The target is a lipocalin-like domain-containing protein.

Target sequence: MTGTSAFSRDSDLTGLWSGEYWYGAGAPVPFSAHIVDNLGTITGTTLEPNTFAHPGLIELSADISGTRGELSVRFNKLYHPAPGVHRDPIVYSGTVDSQFTMIDGDWRFQNGFSGRFVLVRVSRGAAAVEDKSAVVLETRY

Starting minibinder: EINITYEEILELLEEVKSELIELAKEHPEDDPQPMYVEKDNFYVVFVVLRYEGGIWVSAYVIPAEVAEAEEYDYDELIDAPGLIPIPIKVKLKE

A model of the two together, with the target as the first chain:
């Protein structure tokens, strides 16, 4: 079987995504997302370098869950428990481009503290690569 | 609303750097200590610890009404409502 590729027409968000989040003029934090989009039900996981938690942690993981409309997406991001990692979920709300290759939007805590994010598709399909070294920019200090 | 920039937090960190180093040296390895810095409607919380031969600092923001209603030690900090991490993880010179 060789006919299916990342170039097939794809009207959902399933696949591997790479991007950044930030607030204001603050330094962006890169992250990757493995998204499964089952008829608009969004699930998945994220990985990012540890930029805020206990120094013994190299990377932080989170689960995402939410929904997609036609070209809109909204999901909660909830970090896996780890030393120095907060408990509150973060709401991500974004717009998907017509080619399903880019998501652009905002993240928001319940108290209104918010910033921006962008995700760009790396590959299609649920078998996306989870190797962060291939898609994640180096952490900056 | 909480209105502080990354650069302002770094400036604040520089202002309290000596106090954070002293605080870290008064505690054993891997014993994180919070230092609360009051702003108008929120606190910046620096968490400092000695770890593997270095002194490390992380930063969070927490609403003033939350911080003033309950004193959180480090073990309770992750459960504080409205805790917001700032992507700052800095190694200070020991």
């Amino acid at each position: 079987m060789t006919g299916t590729s990342a170039f097939s027409r794809d009207s959902d968000l399933t696949g591997l995504w790479s991007g950044e989040y930030w607030y204001g003029a603050g330094a962006p934090v890169p992250f990757s997302a493995h998204i499964v989009d089952n008829l608009g039900t969004i699930t998945g996981t994220t990985l990012e370098p540890n930029t805020f938690a206990h120094p013994g942690l190299i990377e932080l993981s989170a689960d995402i869950s939410g929904t997609r409309g036609e070209l809109s997406v909204r999901f909660n991001k909830l970090y896996h428990p780890a030393p120095g990692v907060h408990r509150d979920p973060i709401v991500y709300s974004g717009t998907v481009d017509s080619q399903f290759t880019m998501i652009d939007g905002d993240w928001r805590f319940q108290n209104g503290f918010s910033g921006r994010f962008v995700l760009v598709r790396v590959s299609r399909g649920a078998a996306a690569v989870e190797d962060k070294s291939a898609v994640v920019l180096e952490t900056r200090y | 609303e909480i209105n502080i920039t990354y650069e302002e937090i770094l400036e604040l960190l520089e202002e309290v750097k000596s106090e954070l180093i002293e605080l870290a040296k008064e505690h054993p390895e891997d014993d994180p200590q919070p230092m609360y810095v009051e702003k108008d409607n929120f606190y910046v919380v620096f968490v400092v610890l000695r770890y593997e031969g270095g002194i490390w600092v992380s930063a969070y923001v927490i609403p003033a009404e939350v911080a003033e209603a309950e004193e959180y030690d480090y073990d309770e900090l992750i459960d504080a409502p409205g805790l917001i991490p700032i992507p700052i993880k800095v190694k200070l010179k020991e």

All the structures and binding outcomes described here are computed predictions rather than measurements.

## Variant 1: L49K and Y51E

With L49K and Y51E made together in the starting design, computed binding goes down sharply. Both positions sit on the binder's second strand, where leucine and tyrosine cover target H54 and P55, and the tyrosine also reaches target G56. The mutant cannot be placed reliably on the target. Two charged side chains are probably a poor match for these rings, though their effects can't be separated.

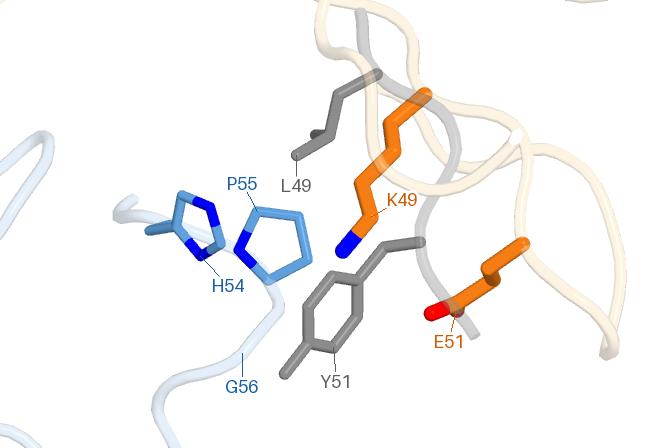
L49K and Y51E beside target H54, P55 and G56, with old side chains in gray, new ones in orange and target residues in blue. Throughout, dashed lines are the polar contacts of just the one model drawn; the text goes by what most predictions agree on, which may be fewer bonds.

## Variant 2: Y60P

Y60P, on the third strand, is computed to be strongly unfavorable. The tyrosine hydrogen-bonds to the backbone of target F52 and G84, whereas proline makes no lasting contact. Binder D30 and L49 also lose their hold on target H54. Proline has neither a hydroxyl nor a backbone NH, so it may distort the strand as well as removing those bonds.

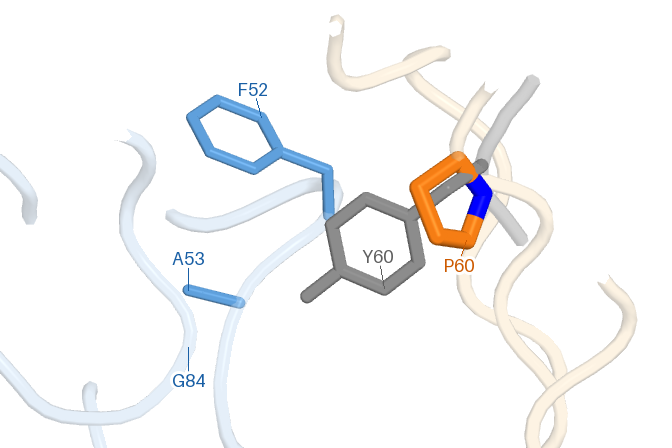
Y60P with target F52, A53 and G84.

## Variant 3: L49F

Predicted affinity decreases with L49F. Phenylalanine lies against target H54 and P55 just as leucine does, and binder I84 and P87 even gain contacts with target N111 and Y23, respectively. The contacts don't explain the loss, although a rigid ring may fit here less comfortably than leucine.

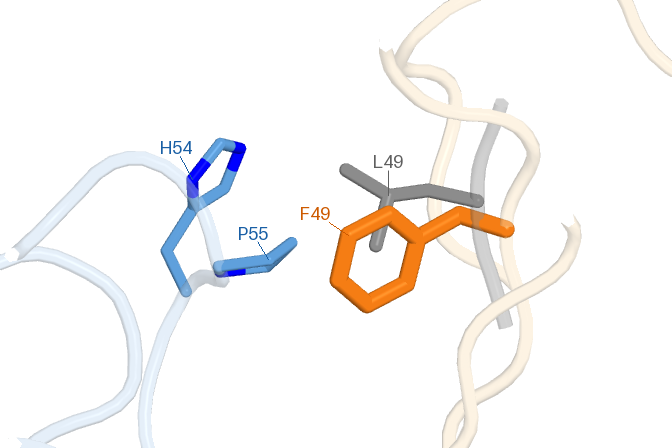
L49F next to target H54 and P55.

## Variant 4: Y60D

Y60D sends computed binding far down, so the starting sequence remains the working design. No dependable bound arrangement emerges. Aspartate is probably too short to reach the backbone of target F52 and G84, and it cannot donate a hydrogen bond as tyrosine can. Together with the proline result, this suggests the tyrosine side chain itself matters.

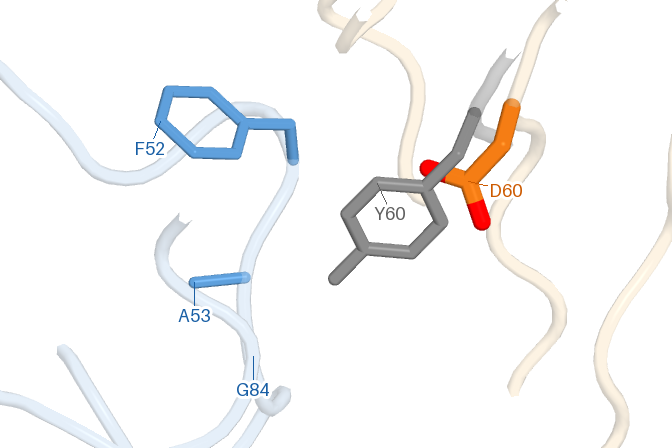
Y60D near target F52, A53 and G84.

## Variant 5: I78L and I86V

The pair I78L and I86V is computed to be unfavorable. In the binder's second helix, I78 rests against target G84 and V85 and shares a backbone hydrogen bond with target R87. Leucine keeps only the G84 contact. In the following loop, the shorter V86 leaves target Y23 and merely grazes target T51 and F52, while binder P87 picks up Y23. Either mutation could be responsible.

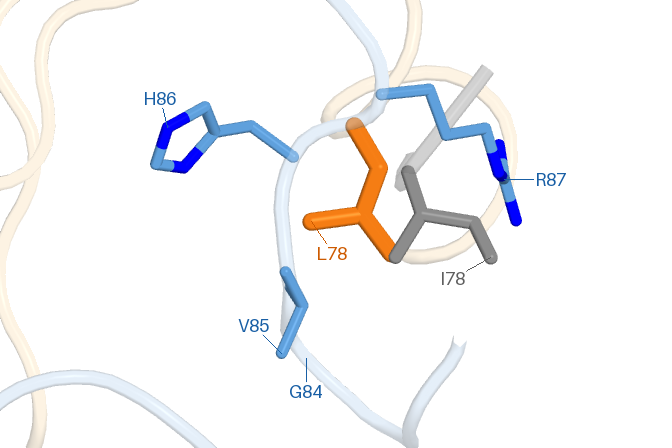
I78L with target G84, V85, H86 and R87.

## Variant 6: D79E

Predicted affinity increases greatly with D79E. Aspartate at this second-helix position already forms a salt bridge with target R87. Glutamate keeps it and also lies against the arginine, so the extra methylene plausibly gives a better reach at the same charge. D79E is carried into the working design.

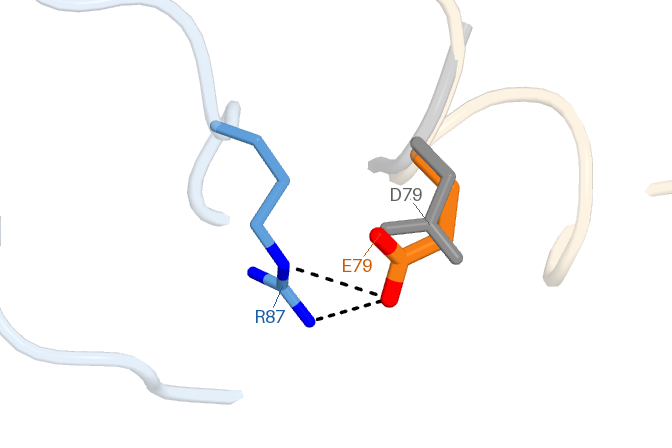
D79E beside target R87.

## Variant 7: E7M

E7M leaves computed binding essentially unchanged. The glutamate, on the first helix, only brushes target A25, and methionine finds no consistent partner. The position appears too peripheral for this swap to matter, and the working design keeps E7.

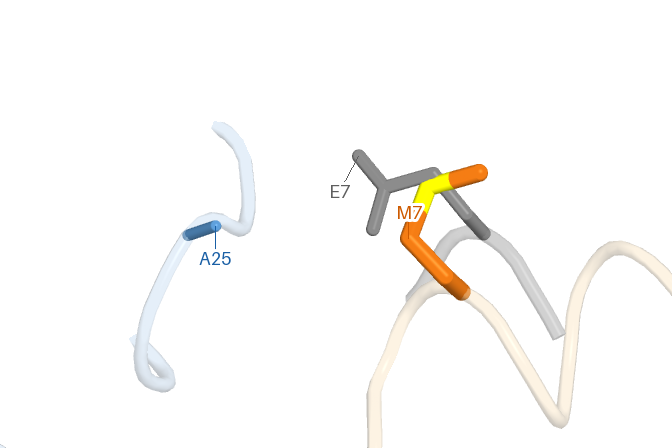
E7M near target A25.

## Variant 8: V61L and K89L

Computed binding goes up when V61L and K89L are combined. On the third strand, L61 reaches target F113, which valine does not steadily contact. On the fourth, L89 retains the lysine's contacts with target N50 and T51, including the backbone hydrogen bond to T51, and adds target P55. Binder S58 loses its hydrogen bond to the backbone of target F52.

The added nonpolar contact probably outweighs that loss, but neither leucine can be credited alone. Both join the working design.

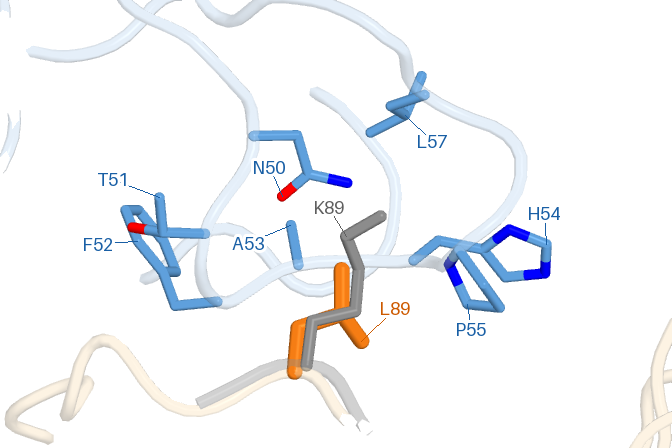
K89L among target residues including N50, T51 and P55.

## Variant 9: L49M and I86F

Together, L49M and I86F make little difference to predicted affinity and are not kept. Flexible, nonpolar methionine preserves the contacts with target H54 and P55. Binder I86 touches target F113 in the current working design, while F86 meets target Y23 instead. The backbone of binder P85 gains a hydrogen bond to Y23, but binder Y6 loses target G26 and binder P87 loses target V29. These changes may simply cancel.

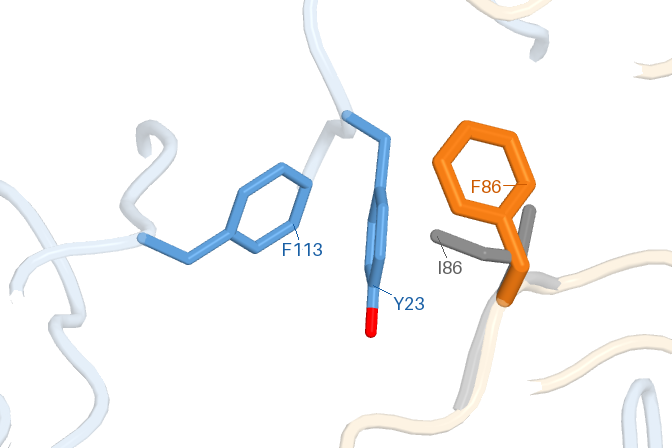
I86F with target Y23 and F113.

## Variant 10: Y6L and Y51I

With Y6L and Y51I, predicted affinity decreases. On the first helix, Y6 spans target Y23 and G26, while leucine reaches only Y23. Binder I51 skims target H54 and P55, where tyrosine covers both and G56 too. Each mutation gives up a broad aromatic face, so lost coverage at either site is a likely cause.

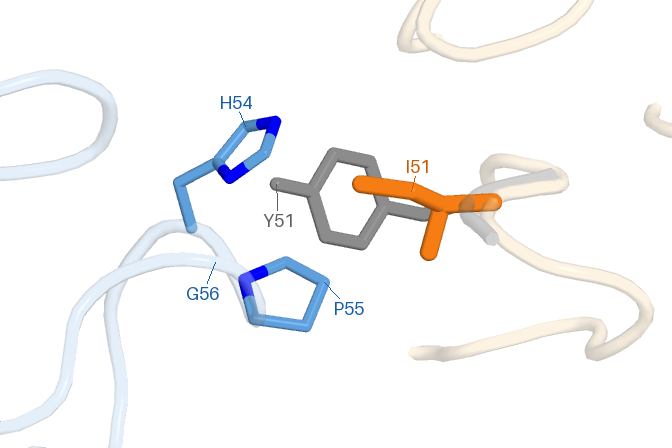
Y51I beside target H54, P55 and G56.

## Variant 11: L61Q

L61Q is computed to be highly unfavorable. Glutamine hardly engages target F113, and the binder shifts on the target. Binder I2 also loses F113, the backbone of binder G82 loses its hydrogen bond to target D88, and binder L83 leaves target H86. A polar amide seems ill suited to the hydrophobic cluster around F113, which may help orient the whole binder.

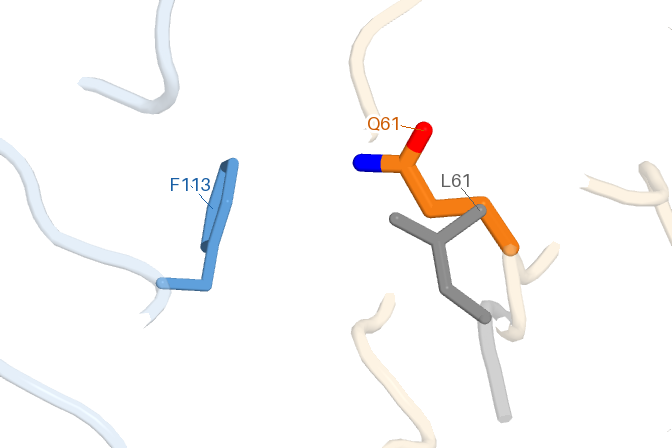
L61Q next to target F113.

## Variant 12: E1D and P85L

Computed binding drops steeply with E1D and P85L. The binder's first residue only grazes target N111 in either form. Binder P85, in the loop before the fourth strand, nestles among target F52, H86 and F109, and leucine there trades F109 for target Y79. Losing proline's compact shape and backbone restraint is the likelier cause, though P85L is not tested alone.

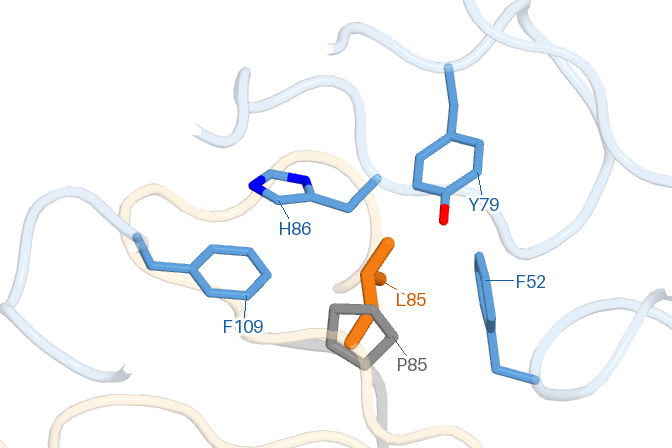
P85L among target F52, Y79, H86 and F109.

## Variant 13: E79W and P85Y

Combining E79W with P85Y causes a large decrease in predicted affinity. Tryptophan lies against target R87 without the salt bridge. Binder Y85 keeps target F52 and F109, loses H86, and reaches target I90 and Y79, hydrogen-bonding to the latter. The binder shifts, and its G82 loses the bond to target D88. The bulky tyrosine may push the loop out of place, but the tryptophan could contribute too.

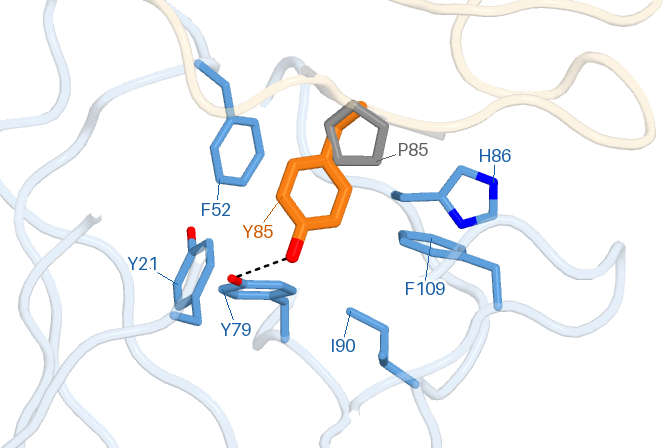
P85Y with target Y21, F52, Y79, H86, I90 and F109.

## Variant 14: L89W

L89W takes computed binding down a long way. Tryptophan retains the leucine's contacts with target N50, T51 and P55 and adds a hydrogen bond to the backbone of target A53. Binder S58 and Y60 also gain bonds to the backbone of target F52. However, binder I88 loses its backbone pairing with T51, and binder L49 loses target H54. Accommodating the large ring may cost more than the new bonds return.

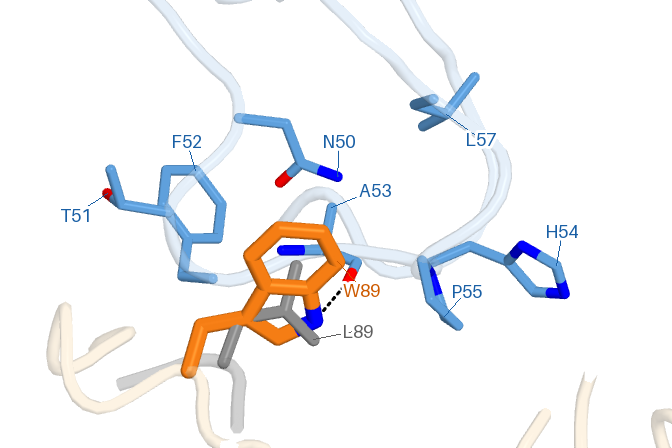
L89W among target residues including N50, T51, A53 and P55.

## Variant 15: I86W

I86W is computed to be roughly neutral and is not carried forward. Tryptophan keeps target F113 and adds target Y23, which also gains a hydrogen bond from the backbone of binder P85. Meanwhile, binder P87 loses target V29. As with phenylalanine, this loop position seems to have room for a ring but gains nothing overall.

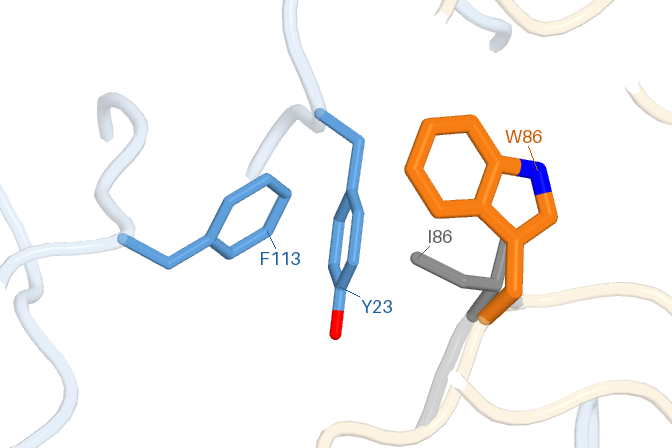
I86W beside target Y23 and F113.

## Variant 16: L83E and I88M

Predicted affinity decreases sharply with L83E and I88M. Loop residue L83 leans on target H86, whereas glutamate only skims target H86, D88 and F109. On the fourth strand, M88 preserves the backbone bond to target T51. Binder Y74 loses its bond to target G84, and new contacts with target F52 and N111 do not compensate. Replacing nonpolar contact with a negative charge near target D88 is a plausible cause, though I88M can't be excluded.

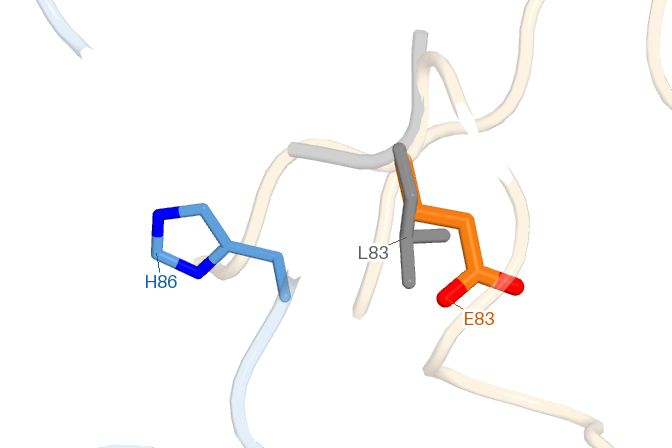
L83E next to target H86.

## Variant 17: E79K

Computed binding stays about level with E79K, and the working design keeps E79. Lysine loses the salt bridge but still lies along target R87, while binder Y60 regains a bond to the backbone of target F52. That a charge reversal is tolerated suggests glutamate's advantage over aspartate owes more to length than to electrostatics.

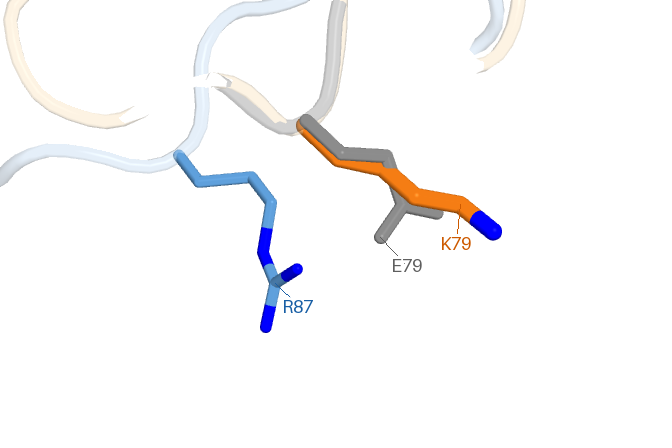
E79K beside target R87.

## Variant 18: G82I

G82I is computed to be very unfavorable. The backbone of this loop glycine hydrogen-bonds to target D88 and N111, while isoleucine makes only glancing contact with D88. Binder Y74 and I78 also lose target G84, and binder L83 loses target H86. Glycine probably permits a turn or close approach that a branched side chain cannot.

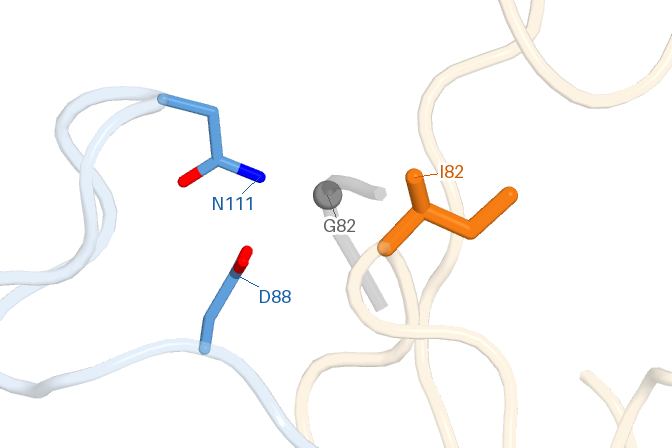
G82I with target D88 and N111.

## What this target wants from a binder

The best design is variant 8, which carries V61L, D79E and K89L. Its predicted affinity is far higher than that of the starting design, and its interface is modelled with confidence.

Final sequence: EINITYEEILELLEEVKSELIELAKEHPEDDPQPMYVEKDNFYVVFVVLRYEGGIWVSAYLIPAEVAEAEEYDYDELIEAPGLIPIPILVKLKE

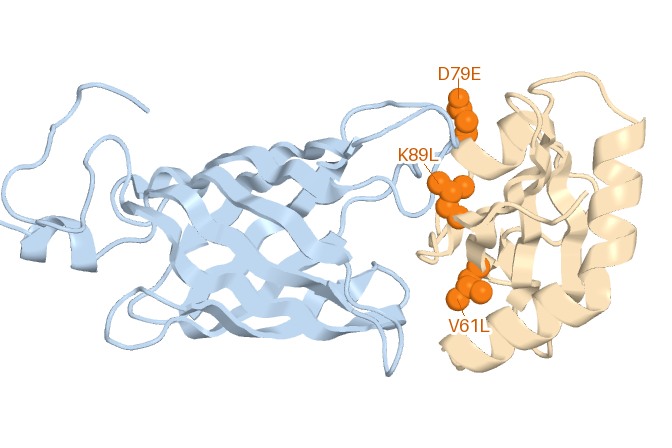
The final complex, with the target in pale blue, the binder in pale orange and the V61L, D79E and K89L side chains as orange spheres.

The predictions favor nonpolar side chains of the appropriate size against the target's rings. Target H54 and P55 are well served by tyrosine at binder position 51 and leucine, or perhaps methionine, at 49. Leucine at 89 extends that coverage while leaving the backbone bonds from binder 88 and 89 to target T51 intact. Target F113 favors a hydrophobic neighbor such as binder L61, alongside I2, I84 and I86.

In the binder's long loop, they favor keeping G82 for its backbone bonds, L83 against target H86, and the compact P85 among target F52, H86 and F109. Binder Y60 and I78 are best retained near target G84. Opposite target R87, binder position 79 prefers a long, flexible side chain, with glutamate and lysine comparable. Binder position 7 tolerates methionine, and 86 accepts aromatics. The preferences at 51, 78, 83 and 85 rest on paired mutations and are less certain.

The predictions disfavor polar or charged residues in the binder's nonpolar patches, replacing Y60 or G82, and bulky rings at 49, 85 or 89, even when those rings bring extra contacts.